The target is a cold shock domain-containing protein from Streptomyces.

Target sequence: MPNTRTTSGTVLWRSPRGEFGLITPDGDGQPDLFVHRCDMATEPGAGQPAEGDAVVYELCDSARGPWARNVRKRD

Starting nanobody, numbered sequentially along the chain: QVQLQESGGGLVQPGGSLRLSCIASGRTSSLEVMGWFRQVPGKERTFVSGIYLSDDDTYYVNSVKGRFTISRDRAKNTVYLQMNSLKPEDTAVYYCAALSGLYNRAYWGQGTQVTVSS

Folding the sequences together gives this model.
Amino acid sequence: MPNTRTTSGTVLWRSPRGEFGLITPDGDGQPDLFVHRCDMATEPGAGQPAEGDAVVYELCDSARGPWARNVRKRD
Amino acid sequence: QVQLQESGGGLVQPGGSLRLSCIASGRTSSLEVMGWFRQVPGKERTFVSGIYLSDDDTYYVNSVKGRFTISRDRAKNTVYLQMNSLKPEDTAVYYCAALSGLYNRAYWGQGTQVTVSS
């Protein structure tokens, strides 16, 4: 049984300080995900995902609900 | 687990003012950010203004800076958006948002319509 799966979405918002993001998952019925900067990947030369970017991420189970990790721009 | 109730929308002429309110209830101690997004039919929600609940620092999208002011009343768990010098392009449904780090998710209100037309 997987504890982690790769899925996709869009960055709806990035906080001005850069410490948070909000992701709208591509799948219907999934709640918007609030993500901390430490869970966002930084590509050399590209930086972290920005508002409006298509992203992929690992969705992990946790006691407090699904948690997005390794959020990175889609190709 | 967090419920949000917006109020204060309406119809105004260009240059007019409105004040939106958003009351939060439920498990509000987990919230890190509250704010406002707006949506025009057929388009995605877009950010308007937010407040960091740890230090009350505020921020705005460039198109509303100088015209909109976000504030809150800690005792009432209420966030306000004072909207001055309203323009037709401000016409939208305004949604209150509350962002929880504990539950890694956003909570949304039902929306309140703001219409600016001459």
């Amino acid at each position: 049984m997987p504890n982690t799966r790769t899925t996709s979405g869009t960055v709806l918002w990035r906080s001005p300080r850069g410490e948070f993001g909000l992701i709208t998952p591509d799948g219907d019925g999934q709640p918007d995900l609030f993500v901390h900067r430490c869970d966002m990947a930084t590509e050399p030369g590209a930086g972290q995902p920005a508002e409006g970017d298509a992203v992929v991420y690992e969705l992990c189970d946790s006691a407090r609900g699904p948690w997005a990790r390794n959020v990175r721009k889609r190709d | 687990q967090v419920q949000l109730q917006e109020s204060g929308g309406g119809l105004v002429q260009p240059g007019g003012s409105l004040r939106l309110s958003c009351i939060a209830s439920g498990r509000t101690s987990s919230l890190e950010v509250m704010g406002w997004f707006r949506q025009v039919p057929g388009k995605e929600r877009t950010f308007v203004s937010g407040i960091y609940l740890s230090d009350d620092d505020t921020y705005y999208v460039n198109s509303v800076k100088g015209r909109f002011t976000i504030s809150r009343d800690r005792a009432k768990n209420t966030v306000y958006l004072q909207m001055n010098s309203l323009k037709p392009e401000d016409t939208a449904v305004y949604y209150c948002a509350a962002l929880s780090g504990l539950y890694n998710r956003a909570y949304w209100g039902q929306g309140t319509q703001v219409t600016v037309s001459s």

All structures and effects described here were computed, and none was confirmed by experiment.

The first mutant combined Tyr52→Arg in the binder's CDR2 with Ala106→Asp in CDR3. Tyr52 had rested against the target's Ser15, Arg17, Glu19 and Phe20, hydrogen bonding to Glu19, while Ala106 touched target Leu22 and formed a backbone hydrogen bond with target Asp32. The pair was predicted to be severely damaging, and no reliable binding arrangement emerged. Either edit might have caused repulsion, by bringing arginine near Arg17 or aspartate near Asp32.

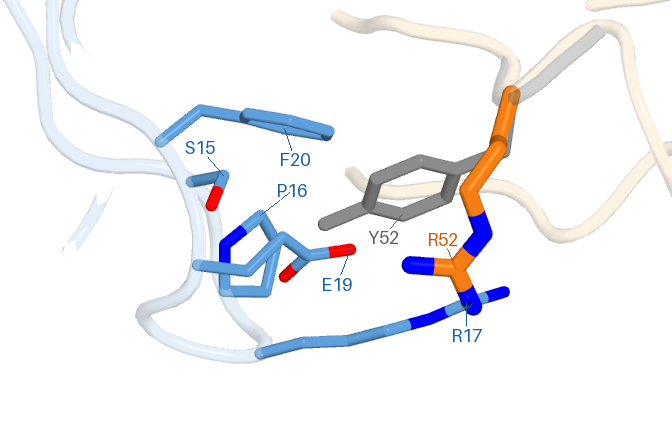
Tyr52→Arg is overlaid on the earlier pose near target Ser15, Arg17, Glu19 and Phe20, with the old side chain gray, the new one orange and target residues blue. Here and below, any dashes link polar atoms that lie close in one sampled model; some don't hold up in repeat predictions, and the text doesn't count them.

The starting design was next given Val33→Asn in CDR1, Asp55→Arg in CDR2 and Ser100→Arg in CDR3. On the target, Val33 had touched Phe20, Asp55 had formed a salt bridge with Arg17, and Ser100 had grazed Phe34. The modelled interaction became much weaker, and the binder's placement was uncertain. A polar group against Phe20 and a positive charge facing Arg17 were both plausible liabilities.

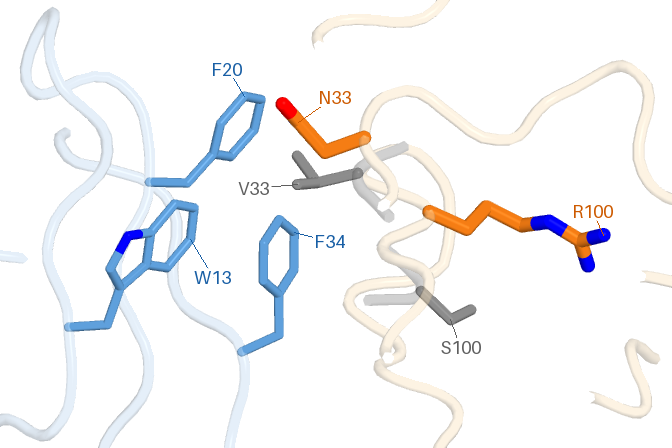
Val33→Asn and Ser100→Arg are shown with target Trp13, Phe20 and Phe34.

Two conservative CDR2 edits followed, Asp57→Glu and Tyr59→Phe. Asp57 had lain against target Arg17 in a salt bridge, and Tyr59 against target Trp13 and Pro16. Together they were predicted to be advantageous, and this mutant became the baseline. Glu57 kept the salt bridge and Phe59 kept both ring contacts. Elsewhere, contacts shifted both ways: the binder's Phe37 reached target Leu22, for example, while its Asn104 lost a backbone hydrogen bond to target Phe34. Glutamate's longer reach may have suited Arg17, but neither edit was tested alone.

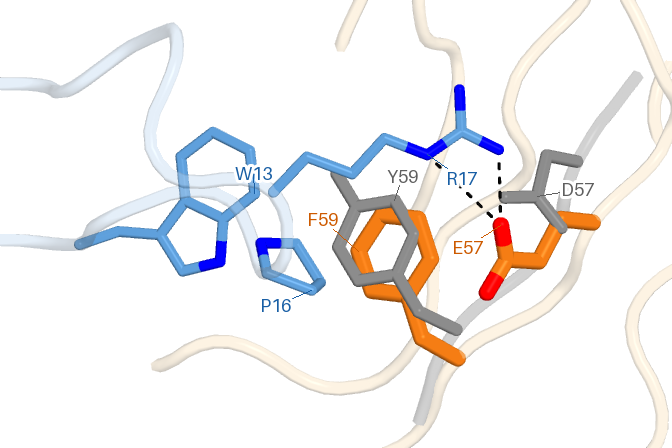
Asp57→Glu and Tyr59→Phe appear beside target Trp13, Pro16 and Arg17.

In CDR3, Leu99→Arg was paired with Tyr103→Trp. Leu99 had sat among the target's Trp13, Leu22 and Phe34, and Tyr103 had leaned on target Arg64. The modelled interaction weakened sharply, leaving no trustworthy pose. Burying a charge among three hydrophobic side chains was the likelier problem, although the bulkier ring at 103 could have contributed.

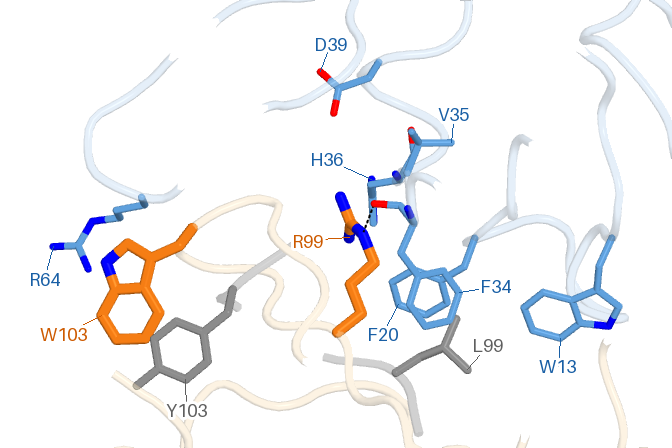
Leu99→Arg and Tyr103→Trp are drawn with target residues including Trp13, Phe34 and Arg64.

Another mutant carried Glu57→Arg, Leu99→Tyr and Leu102→Asp. These replaced the salt-bridge partner of target Arg17, the leucine among target Trp13, Leu22 and Phe34, and a CDR3 residue whose backbone hydrogen bonded to target Arg64. Severe damage was predicted, and the complex could not be modelled with confidence. Arginine at 57 would have turned attraction into repulsion, and tyrosine may have been too large for the space at 99.

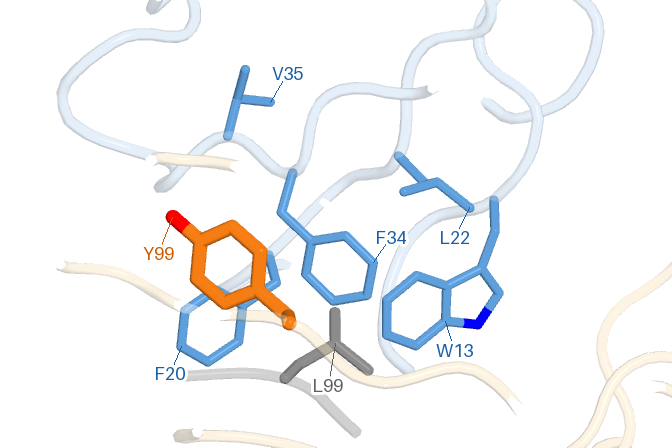
Leu99→Tyr is shown among target Trp13, Phe20, Leu22 and Phe34.

Leu102→Tyr was then made alone, at the position whose backbone bonded to target Arg64. The modelled interaction became much stronger, and the edit joined the baseline. Tyr102 retained the hydrogen bond and also laid its side chain against Arg64, with minor contact changes elsewhere. An aromatic face can offer arginine a cation–π interaction, which leucine cannot, and this probably contributed to the gain.

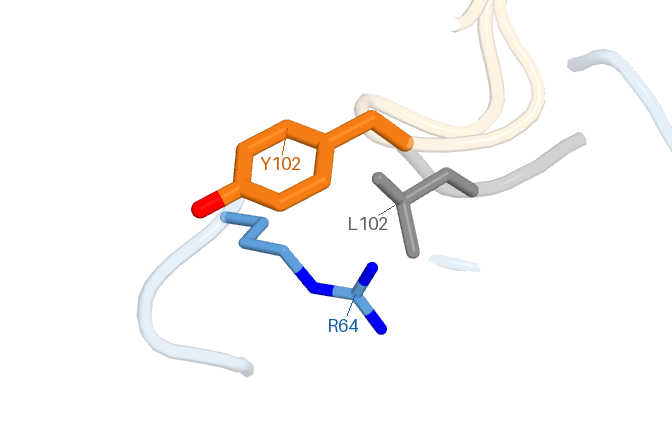
Leu102→Tyr is shown beside target Arg64, with the old binder overlaid on the new pose.

Ser100→Asp changed a CDR3 residue that only brushed target Phe34. This single edit was predicted to be highly damaging. Asp100 brushed Phe34 just as serine had, so the contacts did not explain the loss. The carboxylate may have been poorly solvated near the hydrophobic patch, or may have disturbed the loop.

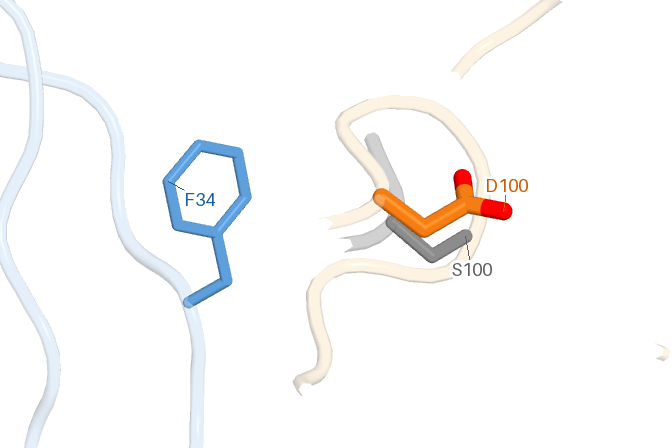
Ser100→Asp appears next to target Phe34.

The next mutant combined Ser30→Gly in CDR1 with Tyr52→Val and Phe59→Tyr in CDR2. Ser30 had no lasting target contact. Tyr52 had by then lain along the target's Ser15, Pro16, Arg17 and Phe20, hydrogen bonding to the Arg17 backbone, and Phe59 had touched target Trp13 and Pro16. The set was predicted to be advantageous, and all three edits entered the baseline.

Gly30 stayed clear of the target, Val52 touched only Phe20, and the restored Tyr59 added Ser15 to its partners. The binder's Glu32 gained a hydrogen bond to target His36, while its Asp55 lost the Arg17 salt bridge and its Glu57 came close to the like-charged target Glu19. A smaller residue at 52 may have let the surfaces settle together better, though no single edit could be credited.

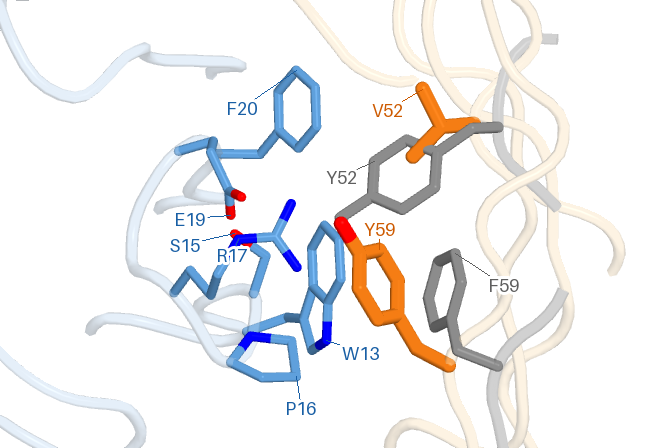
Tyr52→Val and Phe59→Tyr are drawn with target Trp13, Ser15, Pro16, Arg17 and Phe20.

Arg105→Trp replaced a CDR3 residue that rested on target Pro31. The modelled interaction grew far weaker. Yet Trp105 kept Pro31 and also reached target Pro66, and the binder's Val33 picked up target Trp13, so lost contacts were not the explanation. Arginine's flexibility, or its positive charge in the vicinity of target Asp32, may have mattered more than added surface.

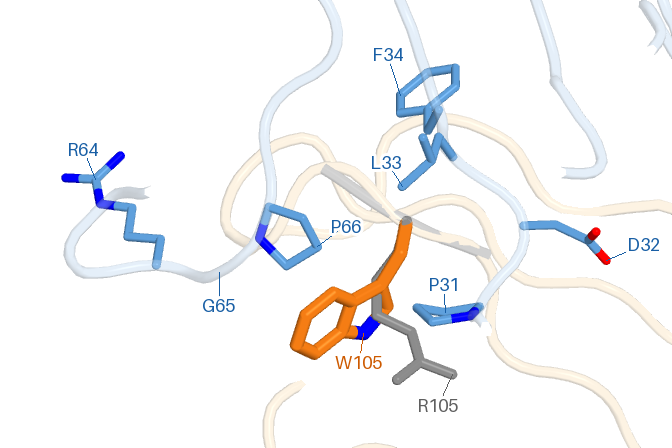
Arg105→Trp is shown near target Pro31, Asp32 and Pro66.

Three tryptophans were introduced together through Glu32→Trp, Val33→Trp and Ala106→Trp. In CDR1, Glu32 had contacted target Phe34 and hydrogen bonded to target His36, and Val33 had touched target Phe20. Ala106 had sat against target Leu22, its backbone paired with target Asp32. The combination was predicted to be very damaging and yielded no dependable pose. Crowding seemed likely, especially at 106, where backbone pairing holds the chains close.

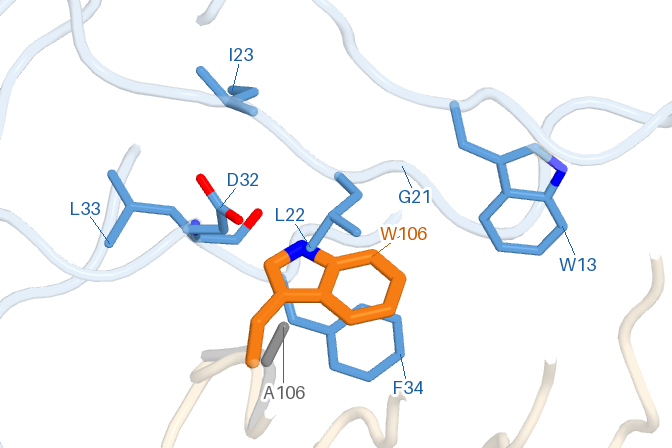
Ala106→Trp is overlaid on the earlier pose near target Leu22, Asp32 and Phe34.

Glu32→Tyr was tried with Ser100→Asp. Both old residues had bordered target Phe34, and Glu32 had also bonded to target His36. A large weakening of the modelled interaction followed. Tyr32 touched target Phe20 and Phe34 but lacked the His36 bond, and Asp100 still only skimmed Phe34. The binder's Val52 lost Phe20, and its Tyr59 lost target Trp13 and Ser15. Because Asp100 had been damaging alone, the tyrosine's share was unclear.

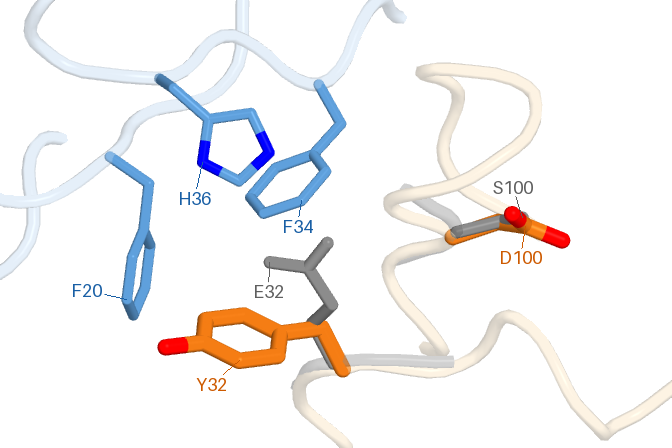
Glu32→Tyr and Ser100→Asp appear with target Phe20, Phe34 and His36.

A further mutant carried Gly30→Ser, Tyr102→Asp and Arg105→Ala. Gly30 had no stable partner, whereas Tyr102 had lain on target Arg64 and Arg105 on target Pro31. These edits were predicted to be strongly damaging. Ser30 remained unengaged, Asp102 hardly reached Arg64, and Ala105 only grazed target Asp32 and Phe34. The binder's Asn104 lost target Trp67, and its Ala106 lost both Leu22 and the backbone bond to Asp32. CDR3 appeared to have loosened, and an opposite charge at 102 did not seem to replace the ring.

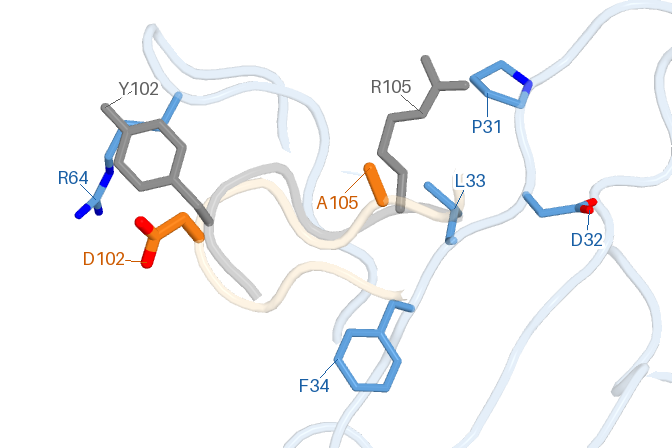
Tyr102→Asp and Arg105→Ala are shown with target Pro31, Asp32, Phe34 and Arg64.

Gly30→Ser was also combined with Val52→Pro and Ser100→Asp. Of the old residues, Gly30 stood apart from the target, Val52 touched its Phe20, and Ser100 lightly met its Phe34. The modelled interaction got weaker. Pro52 made only marginal contact with Phe20, and little changed at 30 or 100. Asp100 was again a suspect, although the contacts did not show why this loss was milder than in the other mutants carrying it.

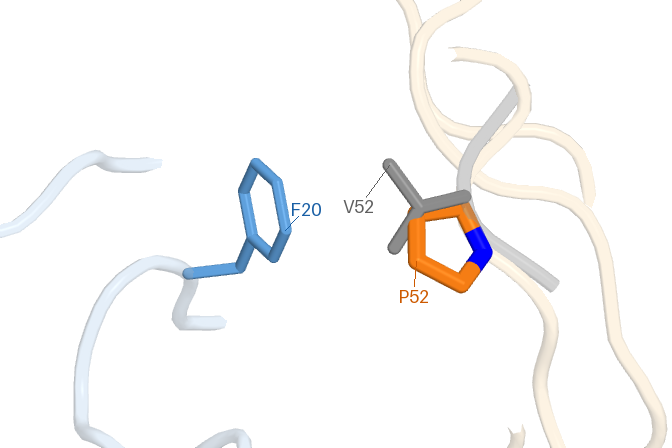
Val52→Pro is drawn beside target Phe20.

Tyr59→Arg, Leu99→Met and Tyr103→Arg came next. On the target, Tyr59 had covered Trp13, Ser15 and Pro16, Leu99 had nestled among Trp13, Leu22 and Phe34, and Tyr103 had lain against Arg64. The mutant was predicted to be severely damaging, with no convincing docked arrangement. Losing two rings and placing a positive charge beside Arg64 could account for that, so the gentler change to methionine could not be judged separately.

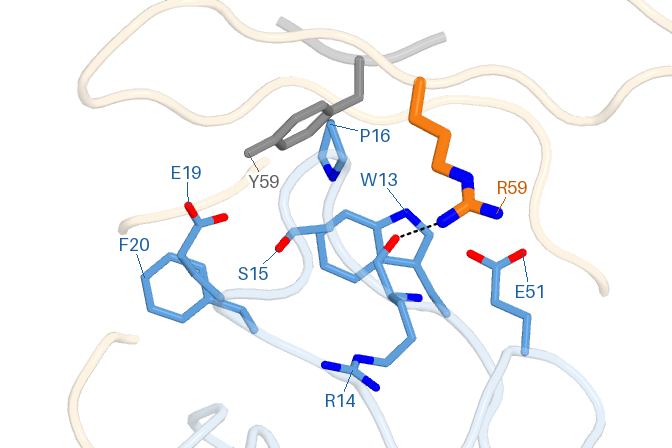
Tyr59→Arg is shown near target Trp13, Ser15 and Pro16.

Val52→Leu and Tyr102→Trp enlarged the residues touching target Phe20 and Arg64, respectively. The modelled interaction was weaker than the baseline's. Both new side chains kept their partners, and the only reported loss was between the binder's Tyr59 and target Ser15. The extra bulk may have subtly worsened the fit at either site.

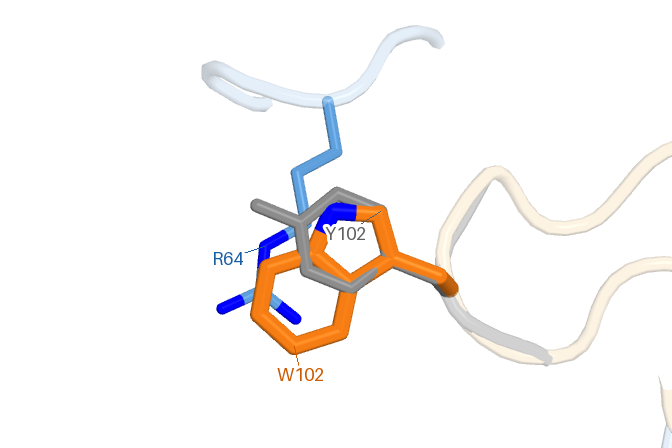
Tyr102→Trp appears beside target Arg64.

Glu57→Trp, Tyr102→Asp and Arg105→Glu were made together. Glu57 had formed a salt bridge with target Arg17 while lying near target Glu19, Tyr102 had rested on target Arg64, and Arg105 had touched target Pro31. The predicted effect was highly damaging, and the binder adopted a different pose. Trp57 lay on target Trp13, Ser15 and Pro16, Asp102 had no consistent partner, and Glu105 formed a salt bridge with Arg64. These new contacts apparently did not compensate for those given up.

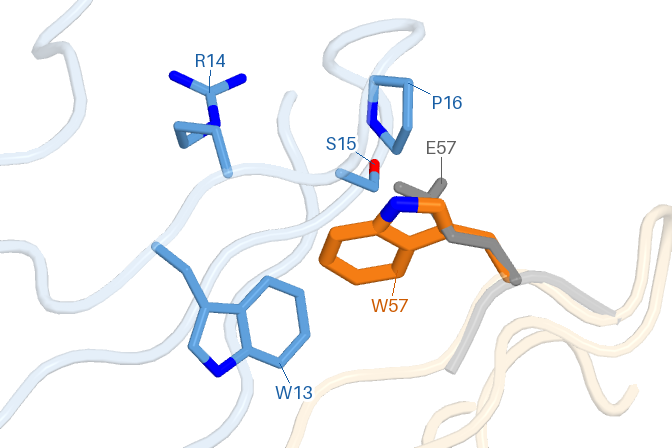
Glu57→Trp is shown with target Trp13, Ser15 and Pro16, with the old binder overlaid on the new pose.

Val33→Trp was tested alone, replacing the CDR1 valine that touched target Phe20. It was predicted to be damaging. Trp33 reached both Phe20 and target Trp13, but the binder's Phe37 lost target Leu12 and Leu22, and its Val52 lost Phe20. The large ring probably propped the surfaces apart, gaining contact at its neighbours' expense.

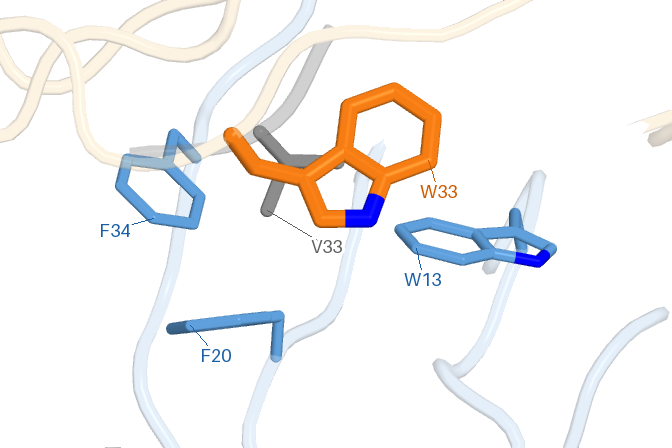
Val33→Trp is drawn with target Trp13, Phe20 and Phe34.

The best design overall was the baseline carrying Ser30→Gly, Tyr52→Val, Asp57→Glu and Leu102→Tyr, with position 59 back at its original tyrosine. Its interface was modelled with confidence, and its predicted interaction was far stronger than that of the starting design.

Final sequence: QVQLQESGGGLVQPGGSLRLSCIASGRTSGLEVMGWFRQVPGKERTFVSGIVLSDDETYYVNSVKGRFTISRDRAKNTVYLQMNSLKPEDTAVYYCAALSGYYNRAYWGQGTQVTVSS

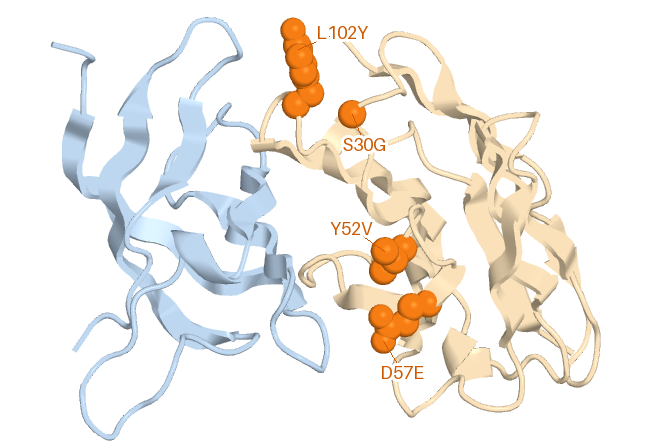
The final complex is shown with the target pale blue, the binder pale orange and the side chains that differ from the start as orange spheres.

Taken together, the predictions favored a binder that covered the target's hydrophobic patch of Leu12, Trp13, Phe20, Leu22 and Phe34 without crowding it. Binder Leu99 sat within that patch, and compact valines at 33 and 52 met Phe20. Framework residues Phe37, Phe47 and Trp108 supplied aromatic cover, though they were never varied. Binder Asn104 and Ala106 made backbone hydrogen bonds with target Phe34 and Asp32, an arrangement that seemed to suit a small side chain at 106.

Around the patch, the clearest predicted gain came from tyrosine at binder position 102, which joined Tyr103 against target Arg64. The favored designs also had an acidic residue at 57 for target Arg17, an aromatic ring at 59 for target Trp13 and Pro16, glutamate at 32 near target His36, serine at 100 and arginine at 105.

The predictions argued most directly against aspartate at 100 and tryptophan at 33 or 105, each damaging alone. With less certainty, since the edits came in groups, they also disfavored replacing Leu99, putting aspartate at 102, and setting positive charges opposite target Arg17 or Arg64.